# An antibody interface with a YcfA family protein

The starting design was an antibody Fv whose heavy and light chains lay across a helix, the neighbouring strands and a loop of its target, a YcfA family protein.

Target sequence: MGGKRLPAVRPREVIRALERNGFVIRRQTGSHVQLYHRTDPKRFVTVPYHNKDLNIKTLRSIIARAGWTIEEFLEVL

Starting design: VH: EVQLLESGGGLVQPGGSLRLSCAASGFTFSSYYMSWVRQAPGKGLEWVSSISLKGTTTYYADSVKGRFTISRDNSKNTLYLQMNSLRAEDTAVYYCARMYLGIFLKPDEEDVWGQGTTVTVSS VL: QAVLTQPASLSASPGASASLTCTLRSGINVGLYIIYWYQQKPGSPPQYLLRYVSDAIKQQGSGVPSRFSGSKDASANAGILLISGLQSEDEADYYCMIVDGPDIVFGGGTKLTVL

Structure prediction before any mutation:
């Protein structure tokens, strides 16, 4: 595994990284928020909205759906 | 204290060009999208253009596409608007704005607007 | 059809409430947008008030009194700015705004008169 380790990240921090990089919250569905990229709406991400660190598998899925490598995510965090 | 100060407005003839500048201070300029918003005399707000943190993505209202160019120099903490082929309808006060569009902003990231610079396009 | 439609003017008495509407055109759904609100007094730049997605996801501007609040009326396809306990200093122009893909779109504004 040649990539960097993912830090513990909360939903608000991930949503904030997405918002800084062209994504906008479009709706809340139950305990989740949905964000879409402003100019490529096929790029969308669903983030659990709570006050705990995200599960690592969930975080990796969010990063992948945002269209980022782990390294790119760490740069925008 | 976060401040934005516009300059470069003035009187120009139709078809002319003008370059607006916006000096930013009190925040990490390179960390924010920046926007230009204009307001014609007695009219409402009209978004003109926005630019991403690194300047790699630019956005334009249809009314200015092909005529206006937004840019930024992060080493000088300065936002620019190059306005070409100016028309009477471009007459407005032009505001420089830091508009954080996300919902999870820190208190020091709330919108900041300059006082505006006036552009008058008239024969 | 304008993307956002606001009534041009609204009057209300001191101490009463004003409900300012921001109606999205047909084909776009208010439930899919953050609704931003701005206040502007004569001779001044706009001032940020608040933004609203849902009761659980919203943000009030610093120093903006709690008597200002946002909501959505899904049946009317509208964002709502509610100002309760109206004071004379609330007399101003009010703009709604959305982010619509690459565009930032303002409503035409509502002039609120407090009499």
């Amino acid at each position: 595994m040649g990539g960097k380790r993912l830090p513990a990240v909360r939903p608000r921090e991930v949503i904030r990284a997405l918002e800084r990089n062209g994504f906008v919250i479009r709706r809340q569905t139950g305990s989740h928020v949905q964000l879409y990229h402003r100019t490529d709406p096929k790029r969308f991400v669903t983030v659990p909205y709570h006050n705990k660190d995200l599960n690592i598998k969930t975080l990796r899925s969010i990063i992948a759906r945002a269209g980022w490598t782990i390294e790119e995510f760490l740069e925008v965090l | 204290e976060v401040q934005l100060l516009e300059s470069g407005g003035g009187l120009v003839q139709p078809g002319g060009s003008l370059r607006l500048s916006c000096a930013a201070s009190g925040f990490t300029f390179s960390s924010y999208y920046m926007s230009w918003v204009r307001q014609a005399p007695g009219k409402g707000l009209e978004w003109v253009s926005s630019i991403s943190l690194k300047g790699t993505t630019t956005y334009y209202a249809d009314s200015v596409k092909g005529r206006f160019t937004i840019s930024r120099d992060n080493s000088k903490n300065t936002l620019y608007l190059q306005m070409n082929s100016l028309r009477a309808e471009d007459t407005a006060v032009y505001y420089c704005a830091r508009m954080y569009l996300g919902i999870f902003l820190k208190p020091d990231e709330e919108d900041v607007w300059g006082q505006g610079t006036t552009v008058t396009v008239s024969s | 059809q304008a993307v956002l439609t606001q009534p041009a003017s609204l009057s209300a008495s001191p101490g009463a409430s004003a409900s300012l509407t921001c109606t999205l055109r047909s084909g776009i759904n208010v439930g899919l947008y953050i609704i931003y609100w701005y206040q502007q007094k004569p001779g001044s730049p706009p001032q940020y008030l608040l933004r609203y997605v849902s009761d659980a996801i919203k943000q009030q501007g610093s120093g903006v009194p709690s008597r200002f609040s946002g909501s959505k009326d899904a049946s009317a396809n509208a964002g709502i700015l509610l100002i309760s306990g109206l004071q004379s200093e609330d007399e101003a122009d009010y703009y709604c705004m959305i982010v619509d893909g690459p565009d930032i779109v303002f409503g035409g504004g509502t002039k609120l008169t407090v009499l």

Antibody residues are labelled heavy or light and numbered sequentially along each chain. CDR-H3 covered the helix bearing target Arg12, Ile15, Arg16, Glu19 and Arg20. CDR-L1 and CDR-L2 met the strand from target Ile25 to Gln28, while CDR-L3 and heavy Tyr59 gathered around target Arg38 in the loop.

All structures and binding effects described here were computed, and only experiments could confirm them. Each mutant was compared with the parent sequence, meaning the best design up to that point, and only improvements were carried forward.

## Around target Arg38 and Arg20

The first mutant changed light glycine 101 to proline, where the glycine backbone had formed a hydrogen bond with target Arg38. Predicted binding was greatly impaired, and the complex could not be modelled reliably. Glycine permits backbone angles that proline forbids, so the substitution may have distorted CDR-L3.

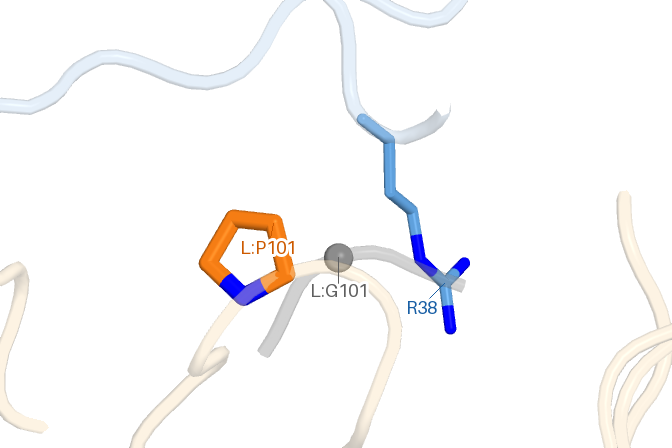
Light glycine 101 to proline beside target Arg38, with the old side chain in gray, the new one in orange and the target in blue. Throughout, dashed lines are the polar contacts of just the one model drawn; the text follows the consensus of the predictions, so the two can differ.

Light isoleucine 104, which only grazed target Arg38, was changed to phenylalanine. The modelled interaction got weaker. The ring added no firm contact, while heavy Tyr59 lost its packing against target Arg38 and light Leu32 its backbone hydrogen bond to target Arg26. The extra bulk probably shifted neighbouring loops.

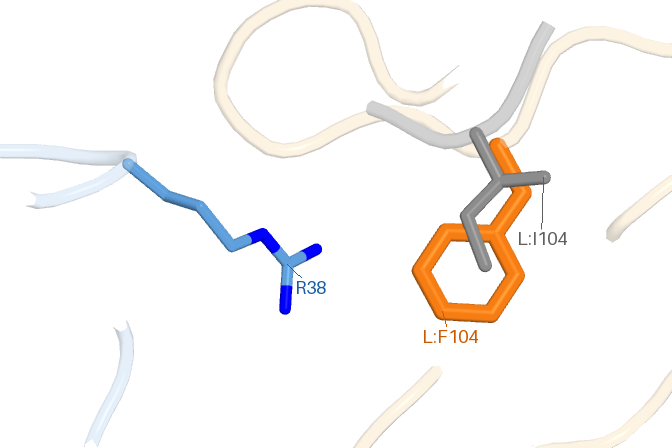
Light isoleucine 104 to phenylalanine near target Arg38.

Heavy leucine 53 to serine altered a residue in marginal contact with target Arg20. Predicted binding was essentially unchanged. Serine made no lasting contact, suggesting that the leucine had contributed little.

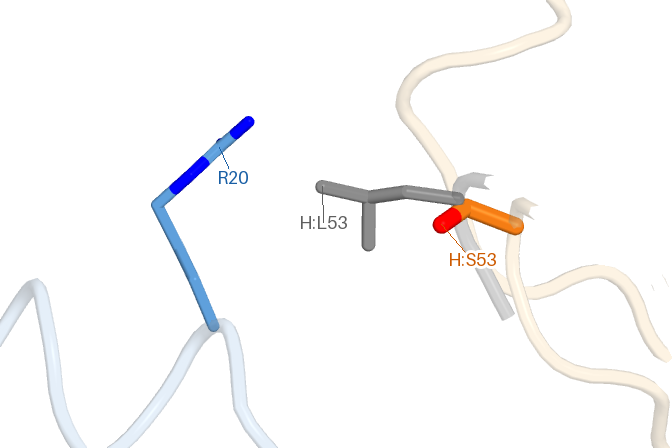
Heavy leucine 53 to serine near target Arg20.

## The light chain along the strands

Light isoleucine 57, resting against target Gln28, Val33 and Tyr49, was changed to leucine. This mutant was a better predicted binder and became the parent sequence. Leucine kept the contacts with target Gln28 and Val33, and heavy Tyr100 and Phe104 gained packing against target Glu19. Moving the side chain's branch point may have let the whole Fv settle differently.

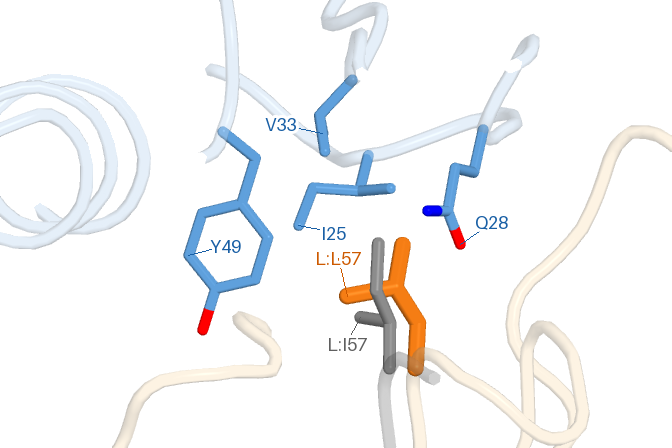
Light isoleucine 57 to leucine among target Ile25, Gln28, Val33 and Tyr49.

Next came light valine 53 to phenylalanine, at a position that lay against target Ile25. The modelled interaction got stronger, and the substitution was retained. The ring spanned target Ile25, Arg26 and Arg27. Arginine offers a hydrocarbon stem and a flat end group, so a broad aromatic side chain probably covered this strand better than valine.

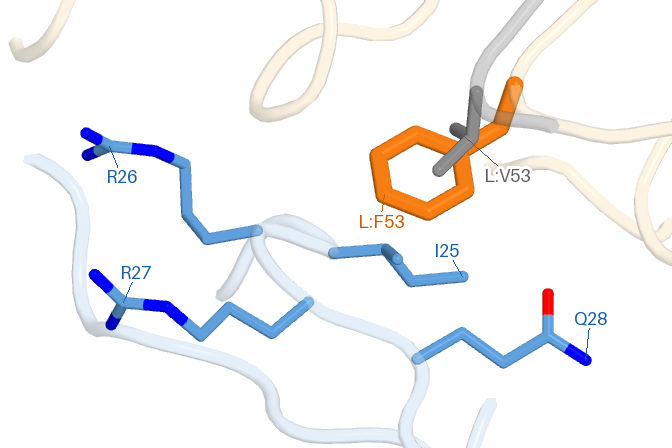
Light valine 53 to phenylalanine beside target Ile25, Arg26, Arg27 and Gln28.

Light leucine 32, then leaning on target Arg26, was changed to asparagine. The substitution was predicted to improve binding and joined the parent sequence. Asparagine only brushed target Ile25 and Arg26, but light Phe53 now reached target Gln28. A polar residue may have suited this charged edge, although its own contacts did not explain the gain.

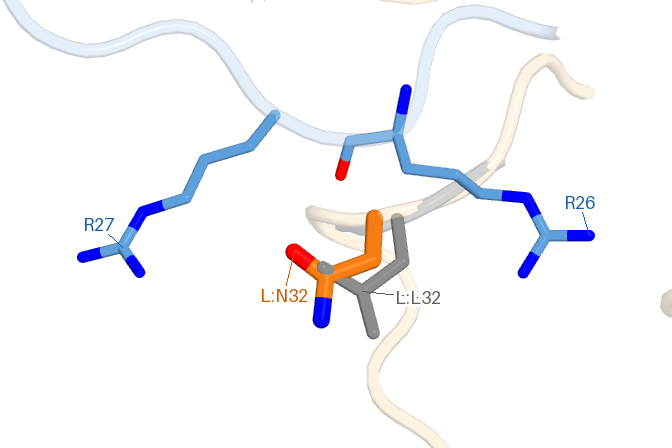
Light leucine 32 to asparagine near target Arg26 and Arg27.

## Contacts flanking the centre

A double mutant combined heavy tyrosine 59 to lysine with light serine 54 to tyrosine. The original tyrosine had lain against target Arg38 and Thr39, and the serine had hydrogen-bonded to target Gln28. The result was a far poorer predicted binder. Heavy Lys59 scarcely reached target Thr39, light Tyr54 replaced the hydrogen bond with packing, and light Leu57 left target Val33. Either substitution could have been responsible.

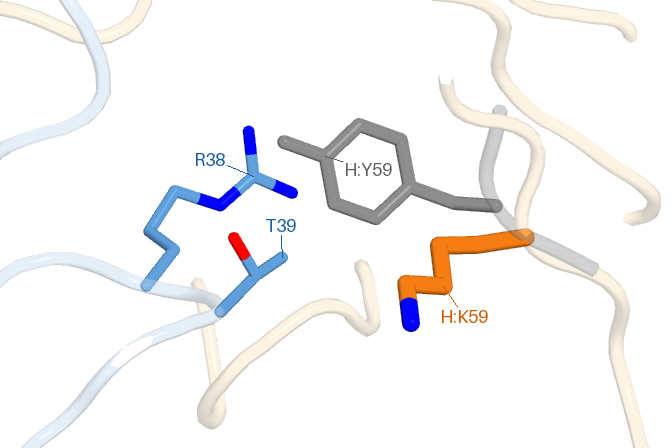
Heavy tyrosine 59 to lysine beside target Arg38 and Thr39.

Light tyrosine 33 to aspartate replaced a ring that rested on target Arg26. The modelled interaction held about steady. Aspartate formed no salt bridge and hardly met the arginine. Light Phe53 and Leu57 lost some packing, while heavy Phe104 gained contact with target Ile25, perhaps in compensation.

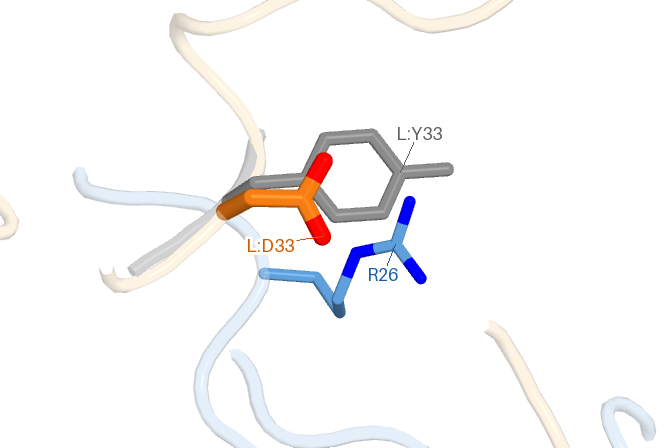
Light tyrosine 33 to aspartate beside target Arg26.

Heavy tyrosine 59 to aspartate was paired with heavy lysine 106 to aspartate. The tyrosine had covered target Arg38 and Thr39, and the lysine had lain against target Arg16 despite their like charges. Predicted binding fell sharply. Heavy Asp59 only grazed target Thr39, and heavy Asp106 only grazed target Arg16. These short acids apparently gave up packing without gaining salt bridges, though their separate costs were unknown.

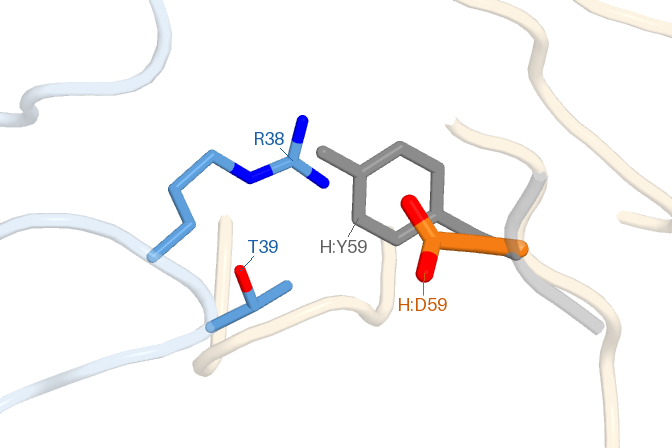
Heavy tyrosine 59 to aspartate beside target Arg38 and Thr39.

Light serine 54, the hydrogen-bond partner of target Gln28, was then changed to leucine. This was predicted to impair binding. Leucine touched the glutamine without bonding to it, and light Phe53 and Leu57 lost contact with target Gln28 and Val33, respectively. A preference for a small polar residue would fit both this mutant and the earlier one with tyrosine here.

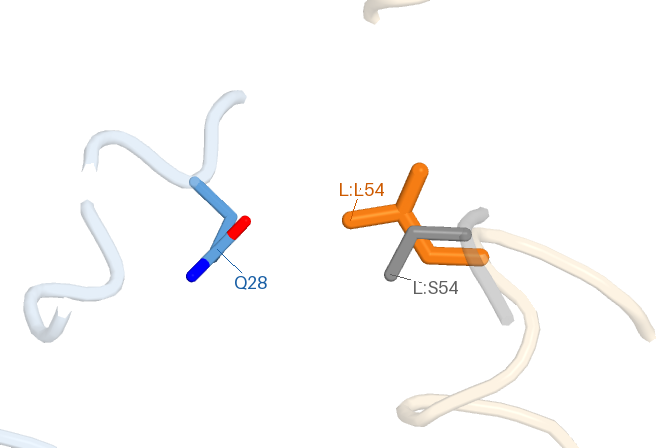
Light serine 54 to leucine beside target Gln28.

## Around target Ile25 and Arg26

Light aspartate 100, which had no persistent target contact, was changed to histidine. The mutant was a poorer predicted binder. Histidine lightly touched target Arg26, and the backbone hydrogen bond from light Gly101 to target Arg38 disappeared. The aspartate may have supported the loop or supplied useful negative charge near an arginine-rich surface.

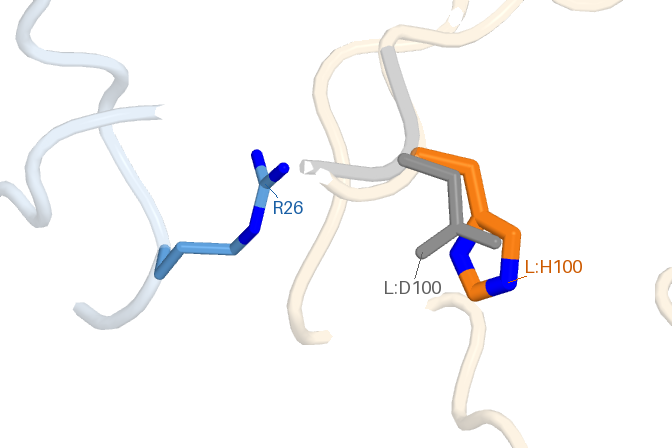
Light aspartate 100 to histidine near target Arg26.

Light aspartate 100 to histidine was tried again together with light glycine 31 to aspartate, at a position just within reach of target Arg26. Predicted binding roughly matched that of the parent sequence, and neither substitution was kept. Neither new residue made a firm contact. The light Gly101 hydrogen bond was again missing, while heavy Tyr33 gained packing against target Asn21. The added aspartate may have offset the histidine by restoring negative charge.

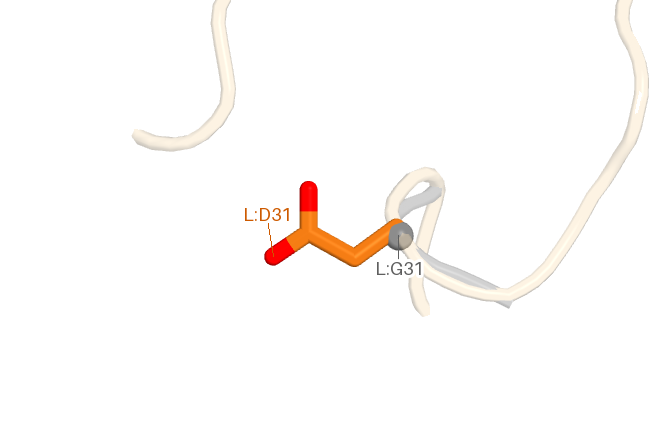
Light glycine 31 to aspartate, with no target residue close enough to be drawn.

Light phenylalanine 53, by now spanning target Ile25 through Gln28, was returned to valine. The modelled interaction weakened. Valine reached only target Ile25 and Arg27, and light Tyr33 lost its packing against target Arg26. New contacts from light Asn32 and Ile34 apparently could not make up for the ring.

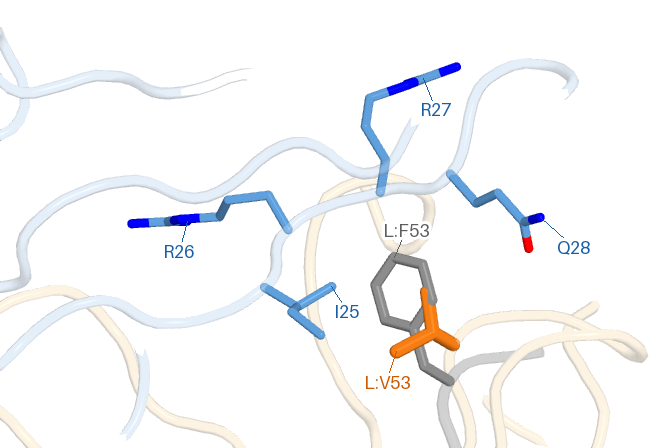
Light phenylalanine 53 to valine beside target Ile25, Arg26, Arg27 and Gln28.

Light isoleucine 34 to methionine changed a residue that skimmed target Val24 and Ile25. There was little effect on predicted binding. Methionine found no stable contact, and hydrogen bonds gained and lost between the heavy chain and the target helix may have balanced out.

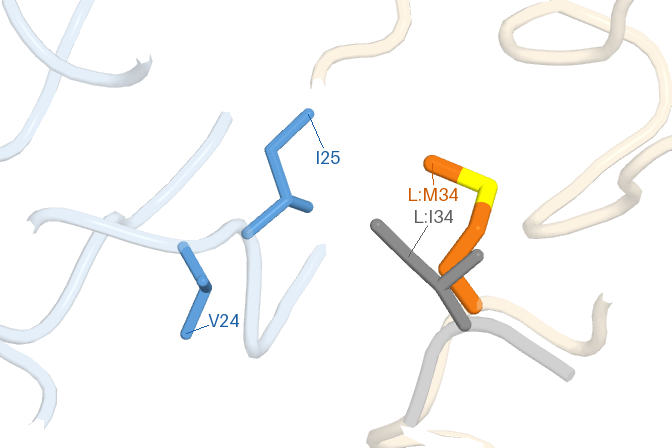
Light isoleucine 34 to methionine near target Val24 and Ile25.

## The heavy chain at the helix and loop

Heavy isoleucine 103 to tyrosine was combined with heavy phenylalanine 104 to tryptophan. Both original residues had made backbone hydrogen bonds to target Glu19. The isoleucine had also rested on target Ile25, while the phenylalanine sat among target Arg12, Ile15, Arg16, Glu19 and Tyr49, with a further backbone bond to Arg16. The modelled interaction got much weaker. The bonds to target Glu19 survived, but heavy Tyr103 lost target Ile25, and heavy Trp104 lost target Arg16 and its packing against Glu19. One or both larger rings probably fitted poorly.

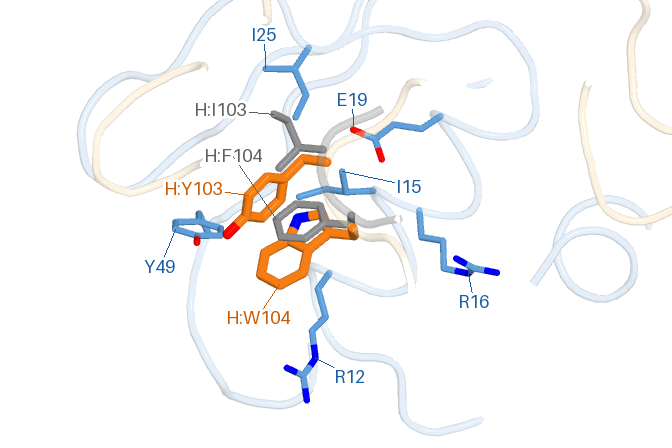
Heavy isoleucine 103 to tyrosine and phenylalanine 104 to tryptophan among target Arg12, Ile15, Arg16, Glu19, Ile25 and Tyr49.

In CDR-H1, heavy tyrosine 32 to leucine accompanied heavy tyrosine 33 to glutamate. The first tyrosine had no steady partner, and the second had only brushed target Arg20, Asn21, Gly22 and Arg38. The pair was predicted to improve binding and entered the parent sequence. Heavy Glu33 formed a salt bridge with target Arg38, heavy Leu32 grazed target Arg20, and heavy Ser31 regained a backbone hydrogen bond to Arg20. Heavy Phe104 and light Leu57 gave up some contacts. The salt bridge was a plausible source of the gain, but neither substitution was tested alone.

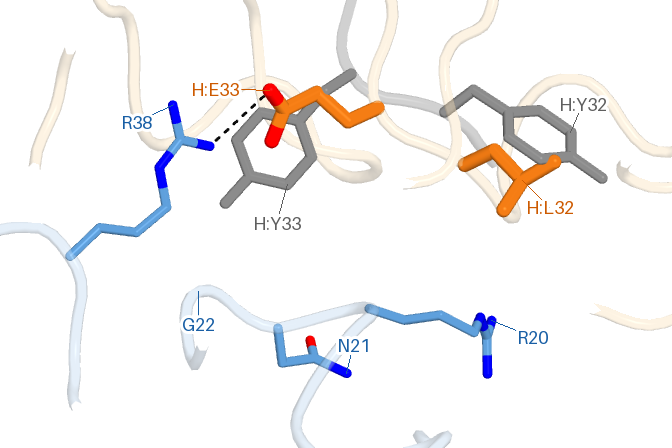
Heavy tyrosine 32 to leucine and tyrosine 33 to glutamate near target Arg20, Asn21, Gly22 and Arg38.

Another mutant joined heavy leucine 53 to valine with light glycine 31 to leucine. The heavy residue had been in faint contact with target Arg20 and Asn21, the light one with target Arg26. Predicted binding stayed about the same. Heavy Val53 still grazed target Arg20 and light Leu31 found no lasting partner, suggesting that both positions were peripheral.

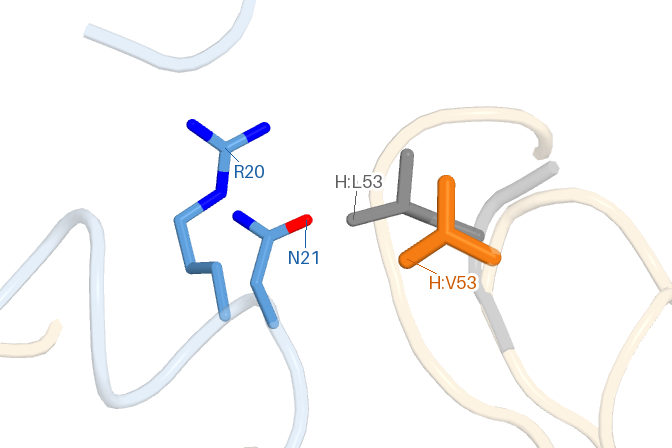
Heavy leucine 53 to valine near target Arg20 and Asn21.

Heavy glycine 102, which scarcely met target Glu19, was changed to histidine. The mutant was a much poorer predicted binder. Histidine hydrogen-bonded to target Arg16 and pressed against Glu19 and Arg20, and other contacts appeared, including a salt bridge from heavy Glu109 to target Arg20. However, heavy Tyr100 lost its hydrogen bond to target Glu19 and its packing against Glu19 and Arg20. The new side chain probably displaced a more valuable neighbour.

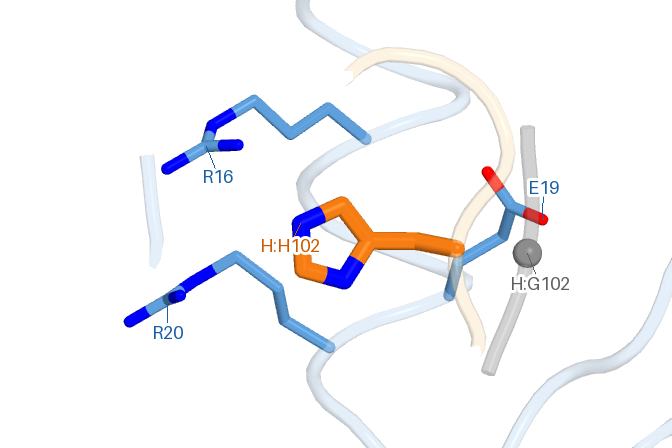
Heavy glycine 102 to histidine beside target Arg16, Glu19 and Arg20.

## The interface as a whole

The best design carried heavy tyrosine 32 to leucine and tyrosine 33 to glutamate, together with light leucine 32 to asparagine, valine 53 to phenylalanine and isoleucine 57 to leucine. It was a far better predicted binder than the starting design.

Final design: VH: EVQLLESGGGLVQPGGSLRLSCAASGFTFSSLEMSWVRQAPGKGLEWVSSISLKGTTTYYADSVKGRFTISRDNSKNTLYLQMNSLRAEDTAVYYCARMYLGIFLKPDEEDVWGQGTTVTVSS VL: QAVLTQPASLSASPGASASLTCTLRSGINVGNYIIYWYQQKPGSPPQYLLRYFSDALKQQGSGVPSRFSGSKDASANAGILLISGLQSEDEADYYCMIVDGPDIVFGGGTKLTVL

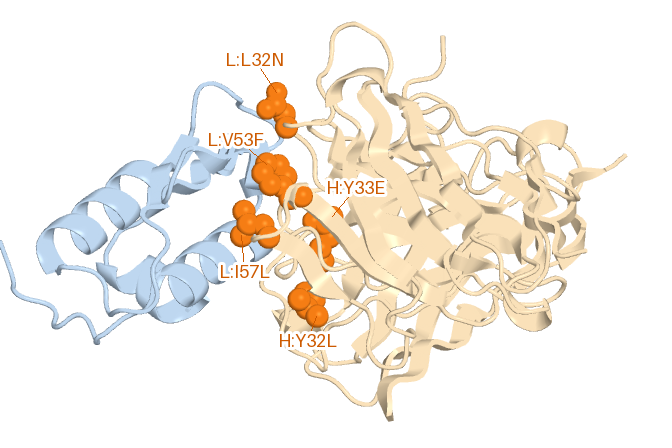
The final complex, with the target in pale blue, the antibody in pale orange and side chains that differ from the start as orange spheres.

At the helix, the predictions favored keeping CDR-H3 intact. Heavy Tyr100 and the backbones of heavy Ile103 and Phe104 hydrogen-bonded to target Glu19, the two hydrophobic side chains supplied packing, and heavy Glu109 paired with target Arg16. Glycine at heavy 102 appeared to leave room for this arrangement.

Along the strand, they favored an aromatic ring at light 53, a small hydrogen-bonding residue at light 54, leucine over isoleucine at light 57 and asparagine over leucine at light 32. Around target Arg38, the preferred design combined heavy Tyr59, light Val99, backbone hydrogen bonds from light Gly101 and Pro102, and an acidic heavy Glu33 introduced alongside Leu32. Heavy 53 and light 31, 33 and 34 appeared more tolerant.

The predictions argued against proline at light 101, against added bulk at heavy 102, light 54, light 104 or the heavy 103 and 104 pair, and against replacing light Asp100 without compensation. Although this surface was rich in arginine, adding acidic residues was not enough in itself. The models favored charge that could reach a partner while the packing and backbone hydrogen bonds around it stayed largely in place.